User: How can a nanobody grip a largely helical surface where acidic and basic side chains lie among greasy and aromatic ones? The target is an NTF2 fold domain-containing protein from Enterobacteriaceae.

Target sequence: MDFLVNSREMALELSYVYVKYIYGKEKAEFQKPYSITDDNAYWKIEGKKPETLGGNFTILIAKKDGQVLNVIHTK

Starting nanobody: QVQLQESGGGLVQAGGSLRLSCAASGSILSELITDWDRQAPGKQRELVATISRFGFTAYADSVKGRFTISRDNAKNTVYLQMNSLKPEDTAVYYCNAERLLDVESSEEYWGQGTQVTVSS

Folding the sequences together gives this model.
Amino acid sequence: MDFLVNSREMALELSYVYVKYIYGKEKAEFQKPYSITDDNAYWKIEGKKPETLGGNFTILIAKKDGQVLNVIHTK
Amino acid sequence: QVQLQESGGGLVQAGGSLRLSCAASGSILSELITDWDRQAPGKQRELVATISRFGFTAYADSVKGRFTISRDNAKNTVYLQMNSLKPEDTAVYYCNAERLLDVESSEEYWGQGTQVTVSS
Repeated sequence: MDFLVNSREMALELSYVYVKYIYGKEKAEFQKPYSITDDNAYWKIEGKKPETLGGNFTILIAKKDGQVLNVIHTK
Repeated sequence: QVQLQESGGGLVQAGGSLRLSCAASGSILSELITDWDRQAPGKQRELVATISRFGFTAYADSVKGRFTISRDNAKNTVYLQMNSLKPEDTAVYYCNAERLLDVESSEEYWGQGTQVTVSS
């Protein structure tokens, strides 16, 4: 099976792009640095928890085609 | 030092088309994430279209199917093809480029903007 999103760098960049559209550019920047977990068929990317109010995002991106499988945010 | 120059804006009737260009000097756009943003009078700047270093594209819902972002690496230029233009597309359009660094910090560059006016 050929994966479109086959590197950590590609997954991180794609997640940043998606988060900008979902949450806006300010929040996408504010939660840097992102952490990333390599899970069999998808990448799991998480924003840094803020020191103040608010939670962080979690986004799951399919390796096969870059599709967003899930978006979760915490408070 | 990086400089971005937008061009291609103007006055166009609803239903028409324009192609915006963002030409760069001092950096290579294929090594950056490039966005088009727009700002209409009295409104907040909004993200319109993005092309990543790896060729992934994303669009605001309001422009999907009508706008296409592309990059010509030989000319070091990113384009926004805008079709089926509507009066609500009237805005100043800005080119923005960002280097996403390995340490999760980034460098960001903005152009001066180009006016797009869509008359009914």

Expert: It has to cover nonpolar patches without burying charges that lack partners. Every structure and binding outcome here is a computed prediction, not a measurement. Numbering runs sequentially along each chain, with no antibody scheme. Edits are always in the binder, and each trial is compared with the working design, the best so far.

User: What does p.Glu98Ala do? This CDR3 glutamate packs against and hydrogen-bonds to target Tyr16, but lies near the like charge of target Glu29.

Expert: Predicted binding is essentially unchanged, so the starting sequence remains the working design. Ala98 makes no lasting contact. Relief from repulsion may offset the lost hydrogen bond.

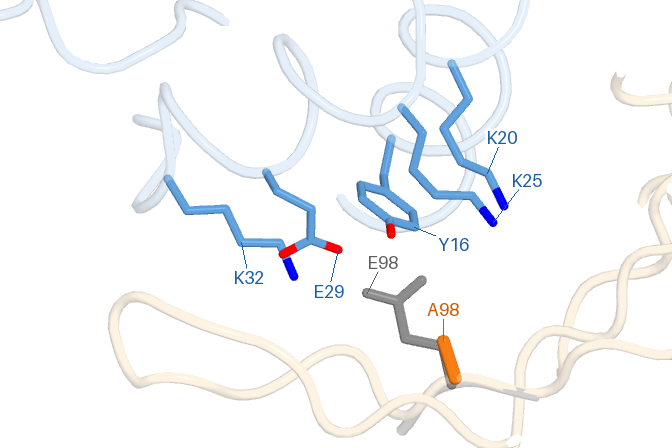
The p.Glu98Ala edit near target Tyr16 and Glu29, with the old side chain gray, the new one orange and target residues blue. Throughout, dashed lines are the polar contacts of just the one model drawn; the text follows the consensus of the predictions, so the two can differ.

User: And p.Glu98Trp/p.Glu104Tyr/p.Glu108Gln? Besides Glu98, this replaces Glu104, which grazes target Lys32, and Glu108, which forms a salt bridge with target Lys25.

Expert: The predicted loss is large, and no reliable binding arrangement emerges. Removing these acids beside target lysines while adding bulky rings may be responsible, but the edits cannot be separated.

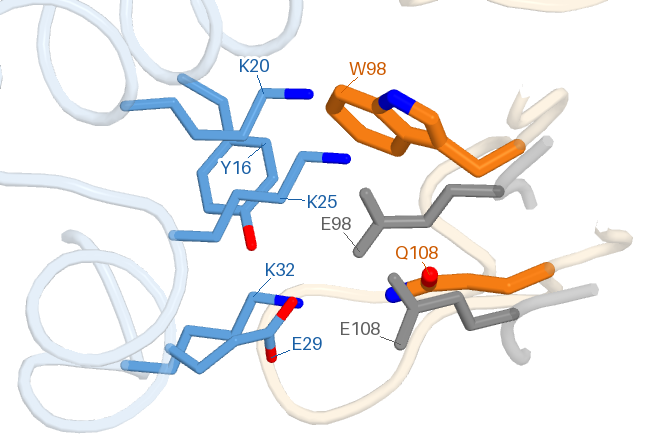
The p.Glu98Trp/p.Glu108Gln edits, with target Tyr16, Lys20, Lys25 and Glu29.

User: What about p.Phe56Ser/p.Leu100Tyr? Phe56 in CDR2 covers target Leu4, Val5 and Leu14, while Leu100 in CDR3 rests on target Glu13 and Tyr16.

Expert: This pair is predicted to diminish binding sharply, leaving the binder's position uncertain. Serine probably cannot cover the greasy patch, and tyrosine may crowd the helix.

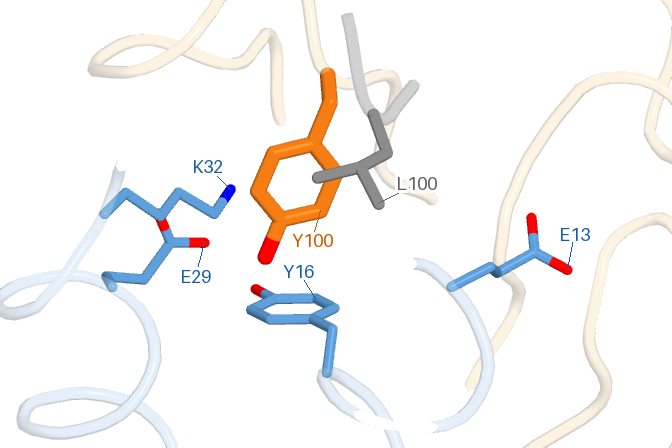
The p.Leu100Tyr edit overlaid on the working design's pose, near target Glu13 and Tyr16.

User: Consider p.Thr34Leu/p.Phe54Tyr/p.Ala58Ile. Thr34 in CDR1 has no stable contact. In CDR2, Phe54 lies against target Glu9, Met10 and Glu13, and Ala58 meets target Tyr21 through packing and a backbone hydrogen bond.

Expert: The modelled interface deteriorates. Ile58 reaches target Val17, Tyr18 and Tyr21, but Tyr54 leaves Glu9, and binder residues 49, 50 and 58 lose their backbone bonds to Tyr21. That rearrangement may outweigh the added packing, though no single edit can be blamed.

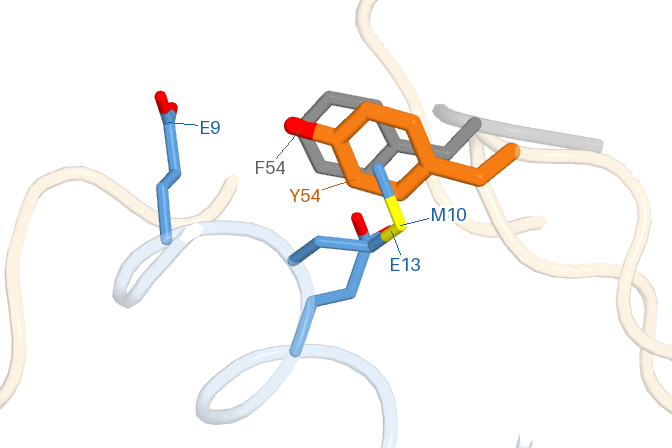
The p.Phe54Tyr edit beside target Glu9, Met10 and Glu13.

User: How does p.Ile33Leu/p.Phe54Lys/p.Phe56Leu fare? It replaces both CDR2 phenylalanines along with Ile33, which sits in CDR1 against target Glu13 and Tyr16.

Expert: The binder is far less likely to bind, by the model, and finds no dependable pose. Losing both rings plausibly strips away much of its nonpolar grip, although the reshaped residue 33 could contribute.

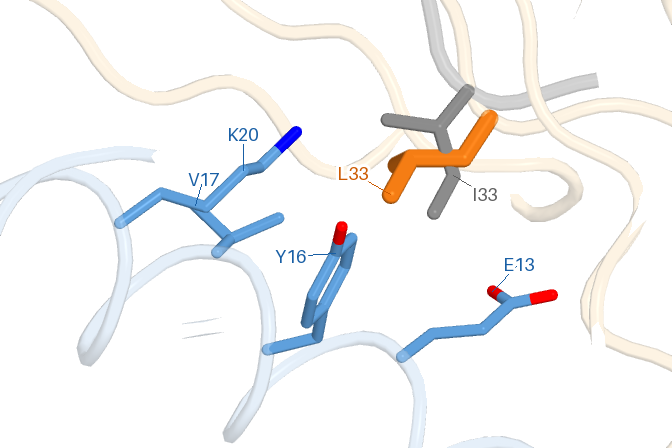
The p.Ile33Leu edit, with target Glu13, Tyr16, Val17 and Lys20.

User: What happens with p.Ala58Asn alone, at the alanine touching target Tyr21?

Expert: It is predicted to boost binding and enters the working design. Asn58 keeps the same contacts with Tyr21. Elsewhere, framework Leu47 reaches target Lys25, and Phe54 gains a backbone hydrogen bond to target Glu13. The larger side chain may seat CDR2 better, but its own contacts do not explain the gain.

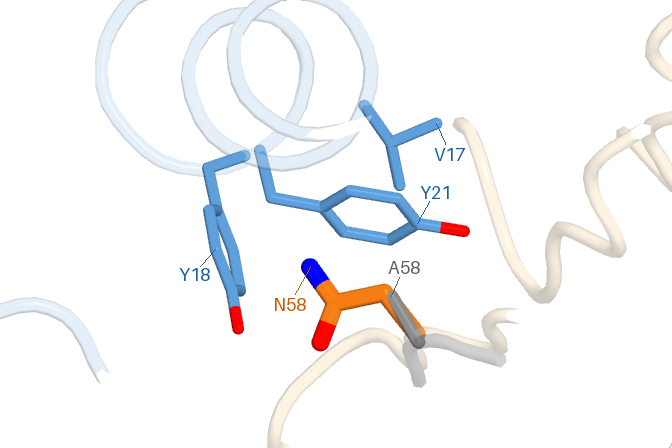
The p.Ala58Asn edit near target Val17, Tyr18 and Tyr21.

User: And p.Asn58Ser, replacing that asparagine against target Tyr21?

Expert: The modelled interaction gets weaker, so Asn58 stays. Serine preserves the Tyr21 contacts, while Phe54's backbone bond to target Glu13 disappears. With both alanine and serine trailing asparagine, size may matter here.

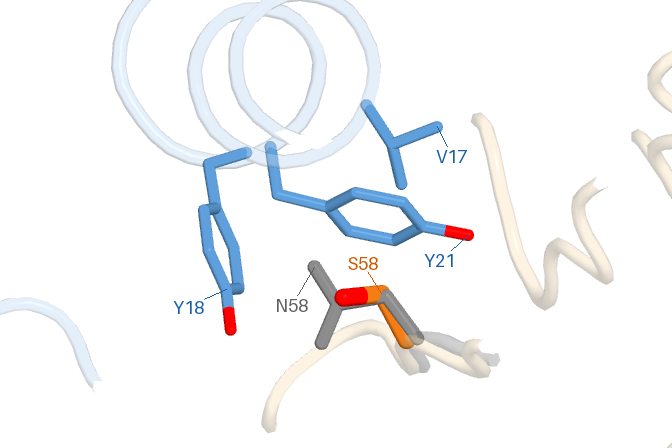
The p.Asn58Ser edit beside target Val17, Tyr18 and Tyr21.

User: What of p.Leu101Arg/p.Asp102Glu? Neither CDR3 residue has a lasting hold on the target.

Expert: This brings a predicted gain, and both edits join the working design. Arg101 makes a backbone hydrogen bond to target Lys32, while Glu102 pairs with target Arg8 and packs against Leu12. Binder Glu98 also takes up a salt bridge to target Lys25 as Asp35 and Asp37 lose theirs. Glutamate's extra reach may help anchor the loop, though neither edit is tested alone.

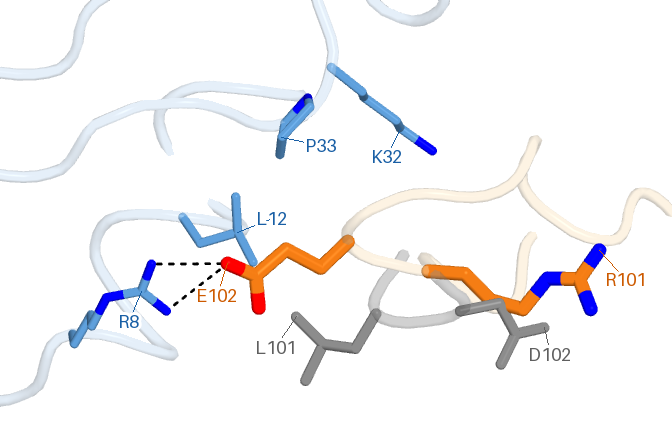
The p.Leu101Arg/p.Asp102Glu edits, with the old binder overlaid on the new pose, near target Arg8, Leu12 and Lys32.

User: Take p.Ile33Arg/p.Arg101Asp. Ile33 now touches target Glu13, Tyr16 and Val17, and Arg101 has its backbone bond to target Lys32.

Expert: Predicted binding falls steeply, with no trustworthy placement. A long, charged arginine probably fits poorly where isoleucine nestles against the helix, but the charge reversal at 101 could also matter.

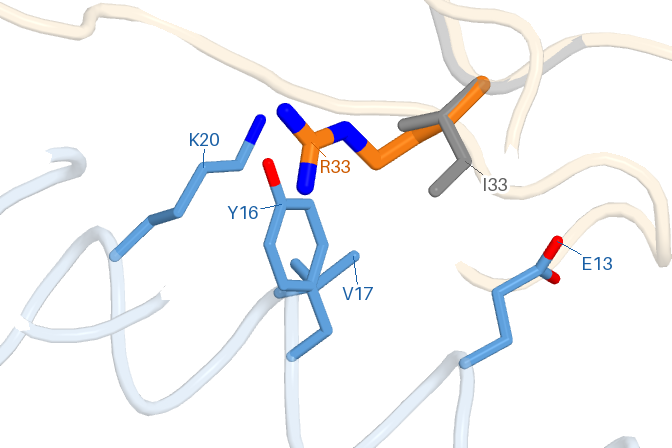
The p.Ile33Arg edit overlaid on the working design's pose, with target Glu13, Tyr16 and Val17.

User: What does p.Ser106His do? This CDR3 serine hydrogen-bonds to target Tyr16, Glu29 and Lys32.

Expert: The modelled interaction is about as strong as before, and Ser106 is retained. His106 has no steady partner. New packing by binder Phe56 on target Met10 and binder Glu104 on target Glu29 may compensate, suggesting that the serine's bonds are dispensable.

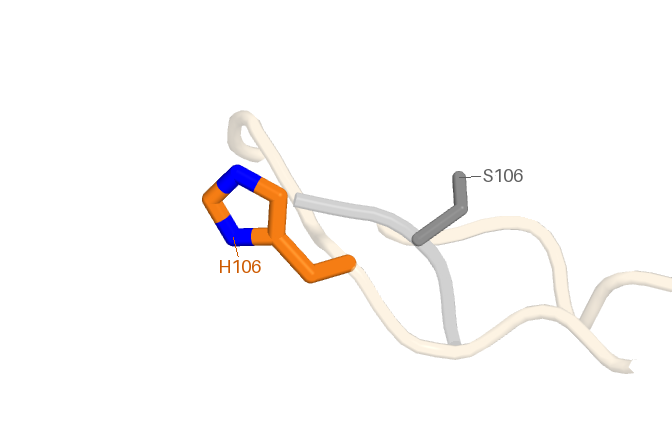
The p.Ser106His edit, with the old binder overlaid on the new pose and no target residue close enough to draw.

User: And p.Arg101His, at the residue with the backbone bond to target Lys32?

Expert: There is no clear predicted change, so arginine remains. Histidine makes the same bond, which suggests that this contact does not need arginine's length or charge.

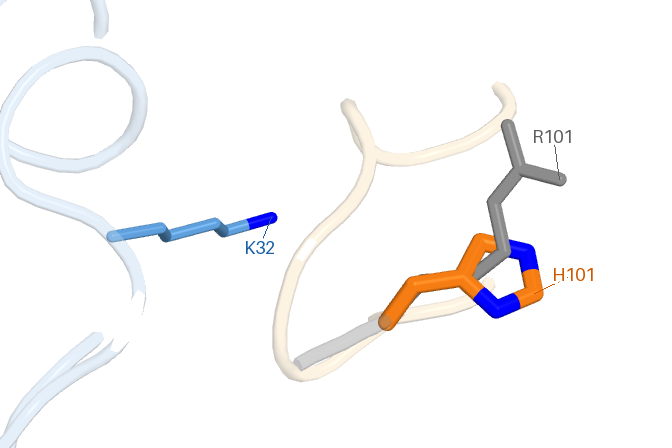
The p.Arg101His edit beside target Lys32.

User: How about p.Ser52Thr/p.Asn58Ile/p.Glu108Asp? Ser52 in CDR2 touches and hydrogen-bonds to target Glu13, Asn58 lies against target Tyr18 and Tyr21, and Glu108 pairs with target Lys25.

Expert: The modelled interface improves, making this the working design. Thr52 and Asp108 preserve their predecessors' contacts. Ile58 spreads across target Leu14, Val17, Tyr18 and Tyr21 and keeps the backbone bond to Tyr21. That nonpolar coverage is a plausible cause, but Ile58 also appears in an earlier losing combination, so its benefit may depend on the accompanying residues.

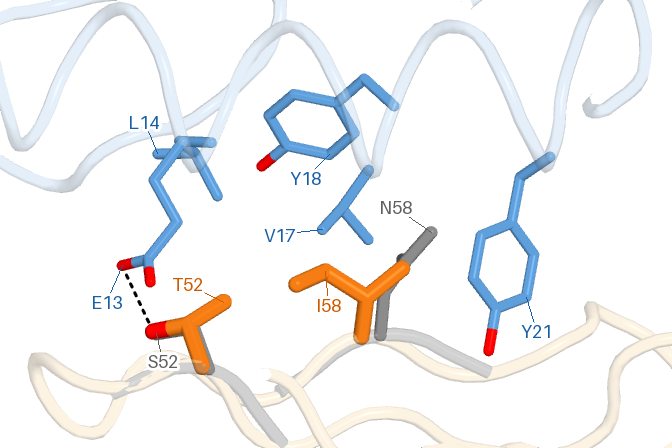
The p.Ser52Thr/p.Asn58Ile edits, with target Glu13, Leu14, Val17, Tyr18 and Tyr21.

User: Consider p.Thr50Val/p.Tyr59Ile/p.Glu102Tyr. In CDR2, Thr50 packs against target Val17 and Tyr21 and hydrogen-bonds to the latter, which Tyr59 only brushes. Glu102 contacts target Arg8 and Leu12.

Expert: These edits are predicted to diminish binding. Val50 keeps only Val17, Ile59 loses touch with the target, and Tyr102 retains Leu12 without the salt bridge. Valine resembles threonine in shape but lacks its hydroxyl, so lost polar pairing at either 50 or 102 could account for the decline.

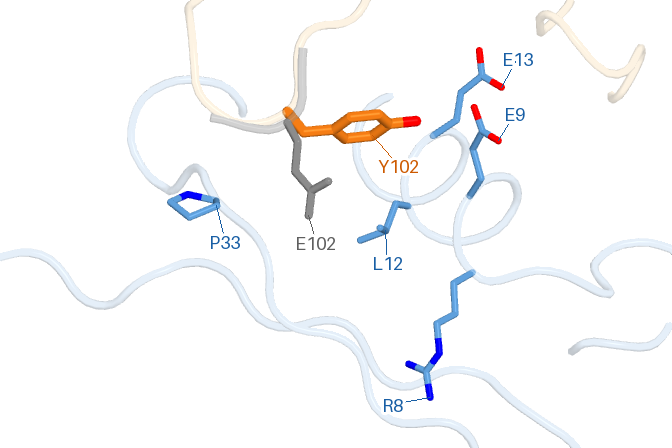
The p.Glu102Tyr edit near target Arg8 and Leu12.

User: What about p.Thr52Asn/p.Tyr59Ile? Thr52 packs against and bonds to target Glu13, while Tyr59 skims target Tyr21.

Expert: The result is a predicted loss. Asn52 keeps the Glu13 contacts, but binder Ala49 and Thr50 lose their backbone bonds to target Tyr21, and Leu47 leaves target Lys20. Both trials containing Ile59 show this slippage, so Tyr59 may support the local structure, although neither isolates it.

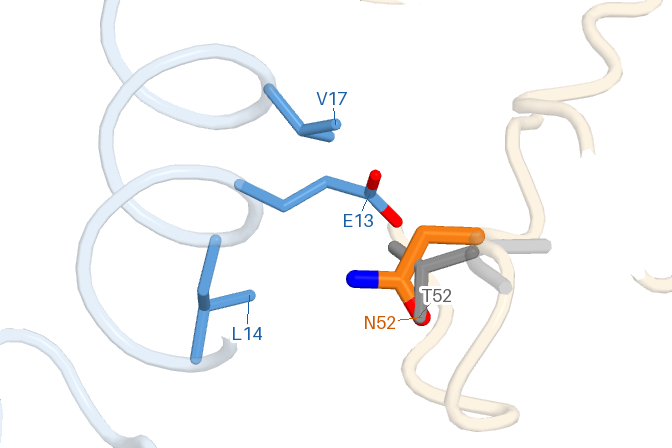
The p.Thr52Asn edit beside target Glu13, Leu14 and Val17.

User: And p.Val103Ala? This CDR3 valine only grazes target Lys32 and Pro33.

Expert: Predicted binding holds level, and Val103 stays. Alanine brushes the same residues, so the extra methyl groups probably contribute little at this edge.

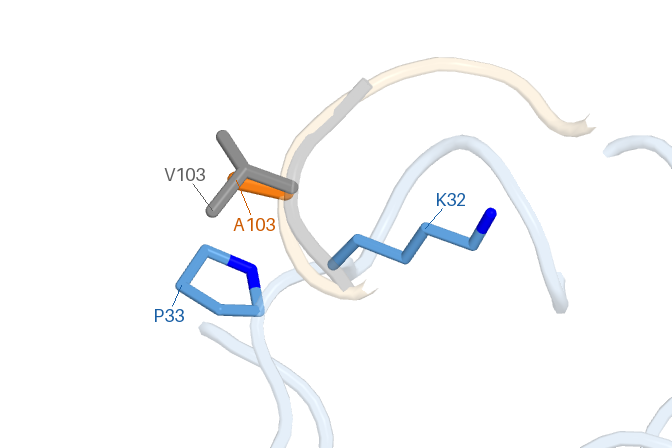
The p.Val103Ala edit near target Lys32 and Pro33.

User: How does p.Phe56Val/p.Glu98Thr/p.Ser105Gly fare? Phe56 covers target Leu4, Val5 and Leu14. Glu98 bonds to target Tyr16 and now pairs with Lys20 and Lys25. Ser105 in CDR3 is marginally in contact with target Glu29 and Lys32.

Expert: The variant is less likely to bind, by the model. Val56 no longer reaches Val5, and Thr98 gives up the hydrogen bond and salt bridges. Gly105 adds a backbone bond to Glu29, apparently too little to compensate. Alanine is tolerated at 98 in the starting design, which casts suspicion on the smaller residue 56, though Glu98 has since gained partners.

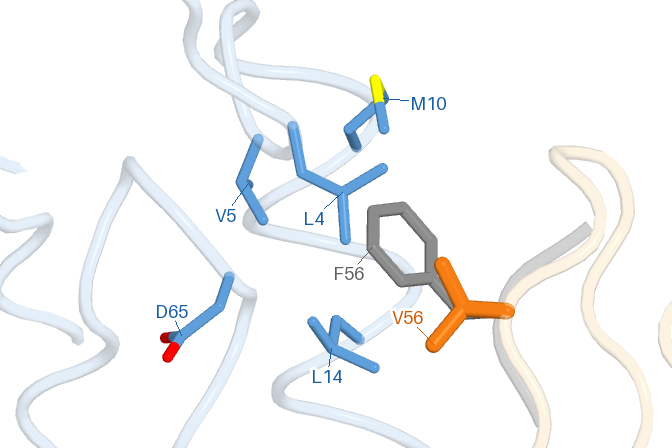
The p.Phe56Val edit, with target Leu4, Val5 and Leu14.

User: What happens with p.Thr52Tyr/p.Phe54Arg? Both old residues touch and hydrogen-bond to target Glu13, and Phe54 also covers target Glu9 and Met10.

Expert: The modelled interaction gets much weaker. Tyr52 extends to target Met10 and Leu14, while Arg54 shifts to bond with the backbone of target Phe3 and Leu4. Between them, binder Arg53 loses its salt bridge to Glu9 and its packing and backbone bond with Glu13. The new side chains seem to displace the loop, costing more than their contacts return.

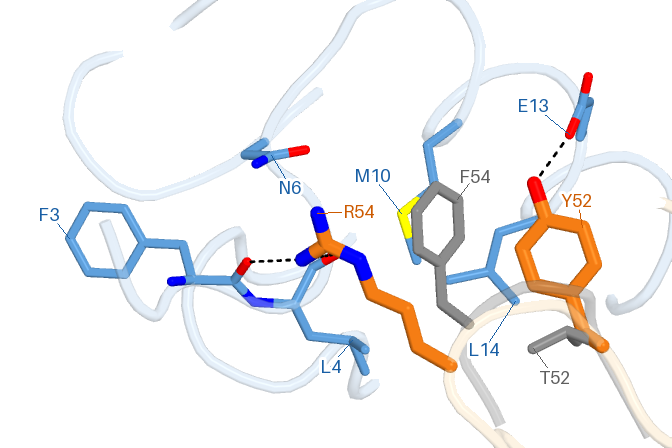
The p.Thr52Tyr/p.Phe54Arg edits, with the old binder overlaid on the new pose, near target Phe3, Leu4, Met10 and Glu13.

User: Take p.Ile33Gly/p.Thr50Lys/p.Ser106Lys. Ile33 rests on target Glu13, Tyr16 and Val17, Thr50 on Val17 and Tyr21, and Ser106 bonds to Tyr16, Glu29 and Lys32.

Expert: A large predicted loss follows, and the complex has no credible arrangement. Glycine likely leaves a cavity, while Lys50 would push a charge into a snug site near target Lys20. Their shares, and that of Lys106, are unresolved.

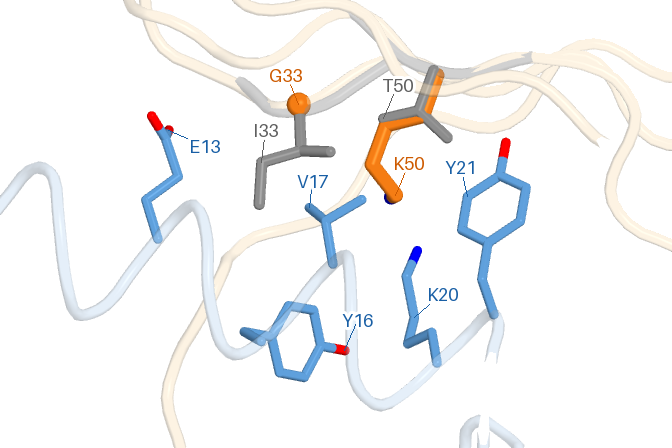
The p.Ile33Gly/p.Thr50Lys edits overlaid on the working design's pose, with target Tyr16, Val17, Lys20 and Tyr21.

User: And p.Thr50Val/p.Phe54Leu? Thr50 holds target Val17 and Tyr21, while Phe54 spans target Glu9, Met10 and Glu13.

Expert: The modelled interface deteriorates markedly. Val50 keeps only Val17 and Leu54 only Met10. Binder Ala49 also loses its bond to Tyr21, and Ile58 leaves target Leu14. Keeping shape or greasiness appears insufficient when the hydroxyl and the flat ring go together.

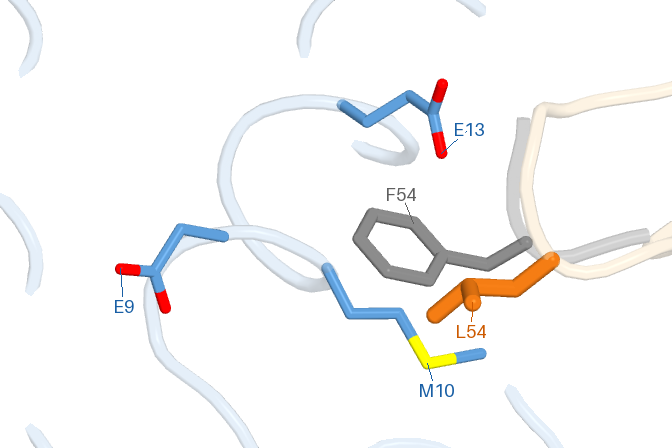
The p.Thr50Val/p.Phe54Leu variant at position 54, beside target Glu9, Met10 and Glu13.

User: Which design comes out best overall?

Expert: The one carrying p.Ser52Thr/p.Ala58Ile/p.Leu101Arg/p.Asp102Glu/p.Glu108Asp. It is predicted to bind far better than the starting nanobody, with a confidently modelled interface.

Final sequence: QVQLQESGGGLVQAGGSLRLSCAASGSILSELITDWDRQAPGKQRELVATITRFGFTIYADSVKGRFTISRDNAKNTVYLQMNSLKPEDTAVYYCNAERLREVESSEDYWGQGTQVTVSS

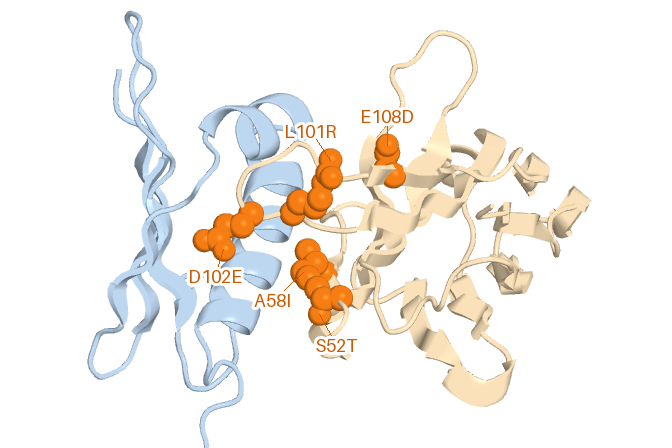
The final complex, with the target pale blue, the binder pale orange and side chains that differ from the start as orange spheres.

User: What does this target want from a binder?

Expert: The predictions favor nonpolar coverage of the helix and its adjoining loop, though much of the evidence comes from combined edits. Binder Phe54 lies over target Met10, Phe56 over Leu4, Val5 and Leu14, and Ile58 along Leu14 to Tyr21, while Ile33 and Leu100 rest against Glu13 and Tyr16. Small hydroxyl-bearing residues suit binder positions 50 and 52, which bond to target Tyr21 and Glu13.

Around that core, the model favors complementary charges: binder Arg53 facing target Glu9 and Glu13, and acids at binder positions 35, 102 and 108 facing target Lys20, Arg8 and Lys25 respectively. Positions 101, 103 and 106 tolerate some variation, as does 98 in the starting design.

The predictions argue against replacing either CDR2 phenylalanine, putting long charged side chains at 33 or 50, adding bulk at 52, or disturbing the backbone bonds to target Tyr21.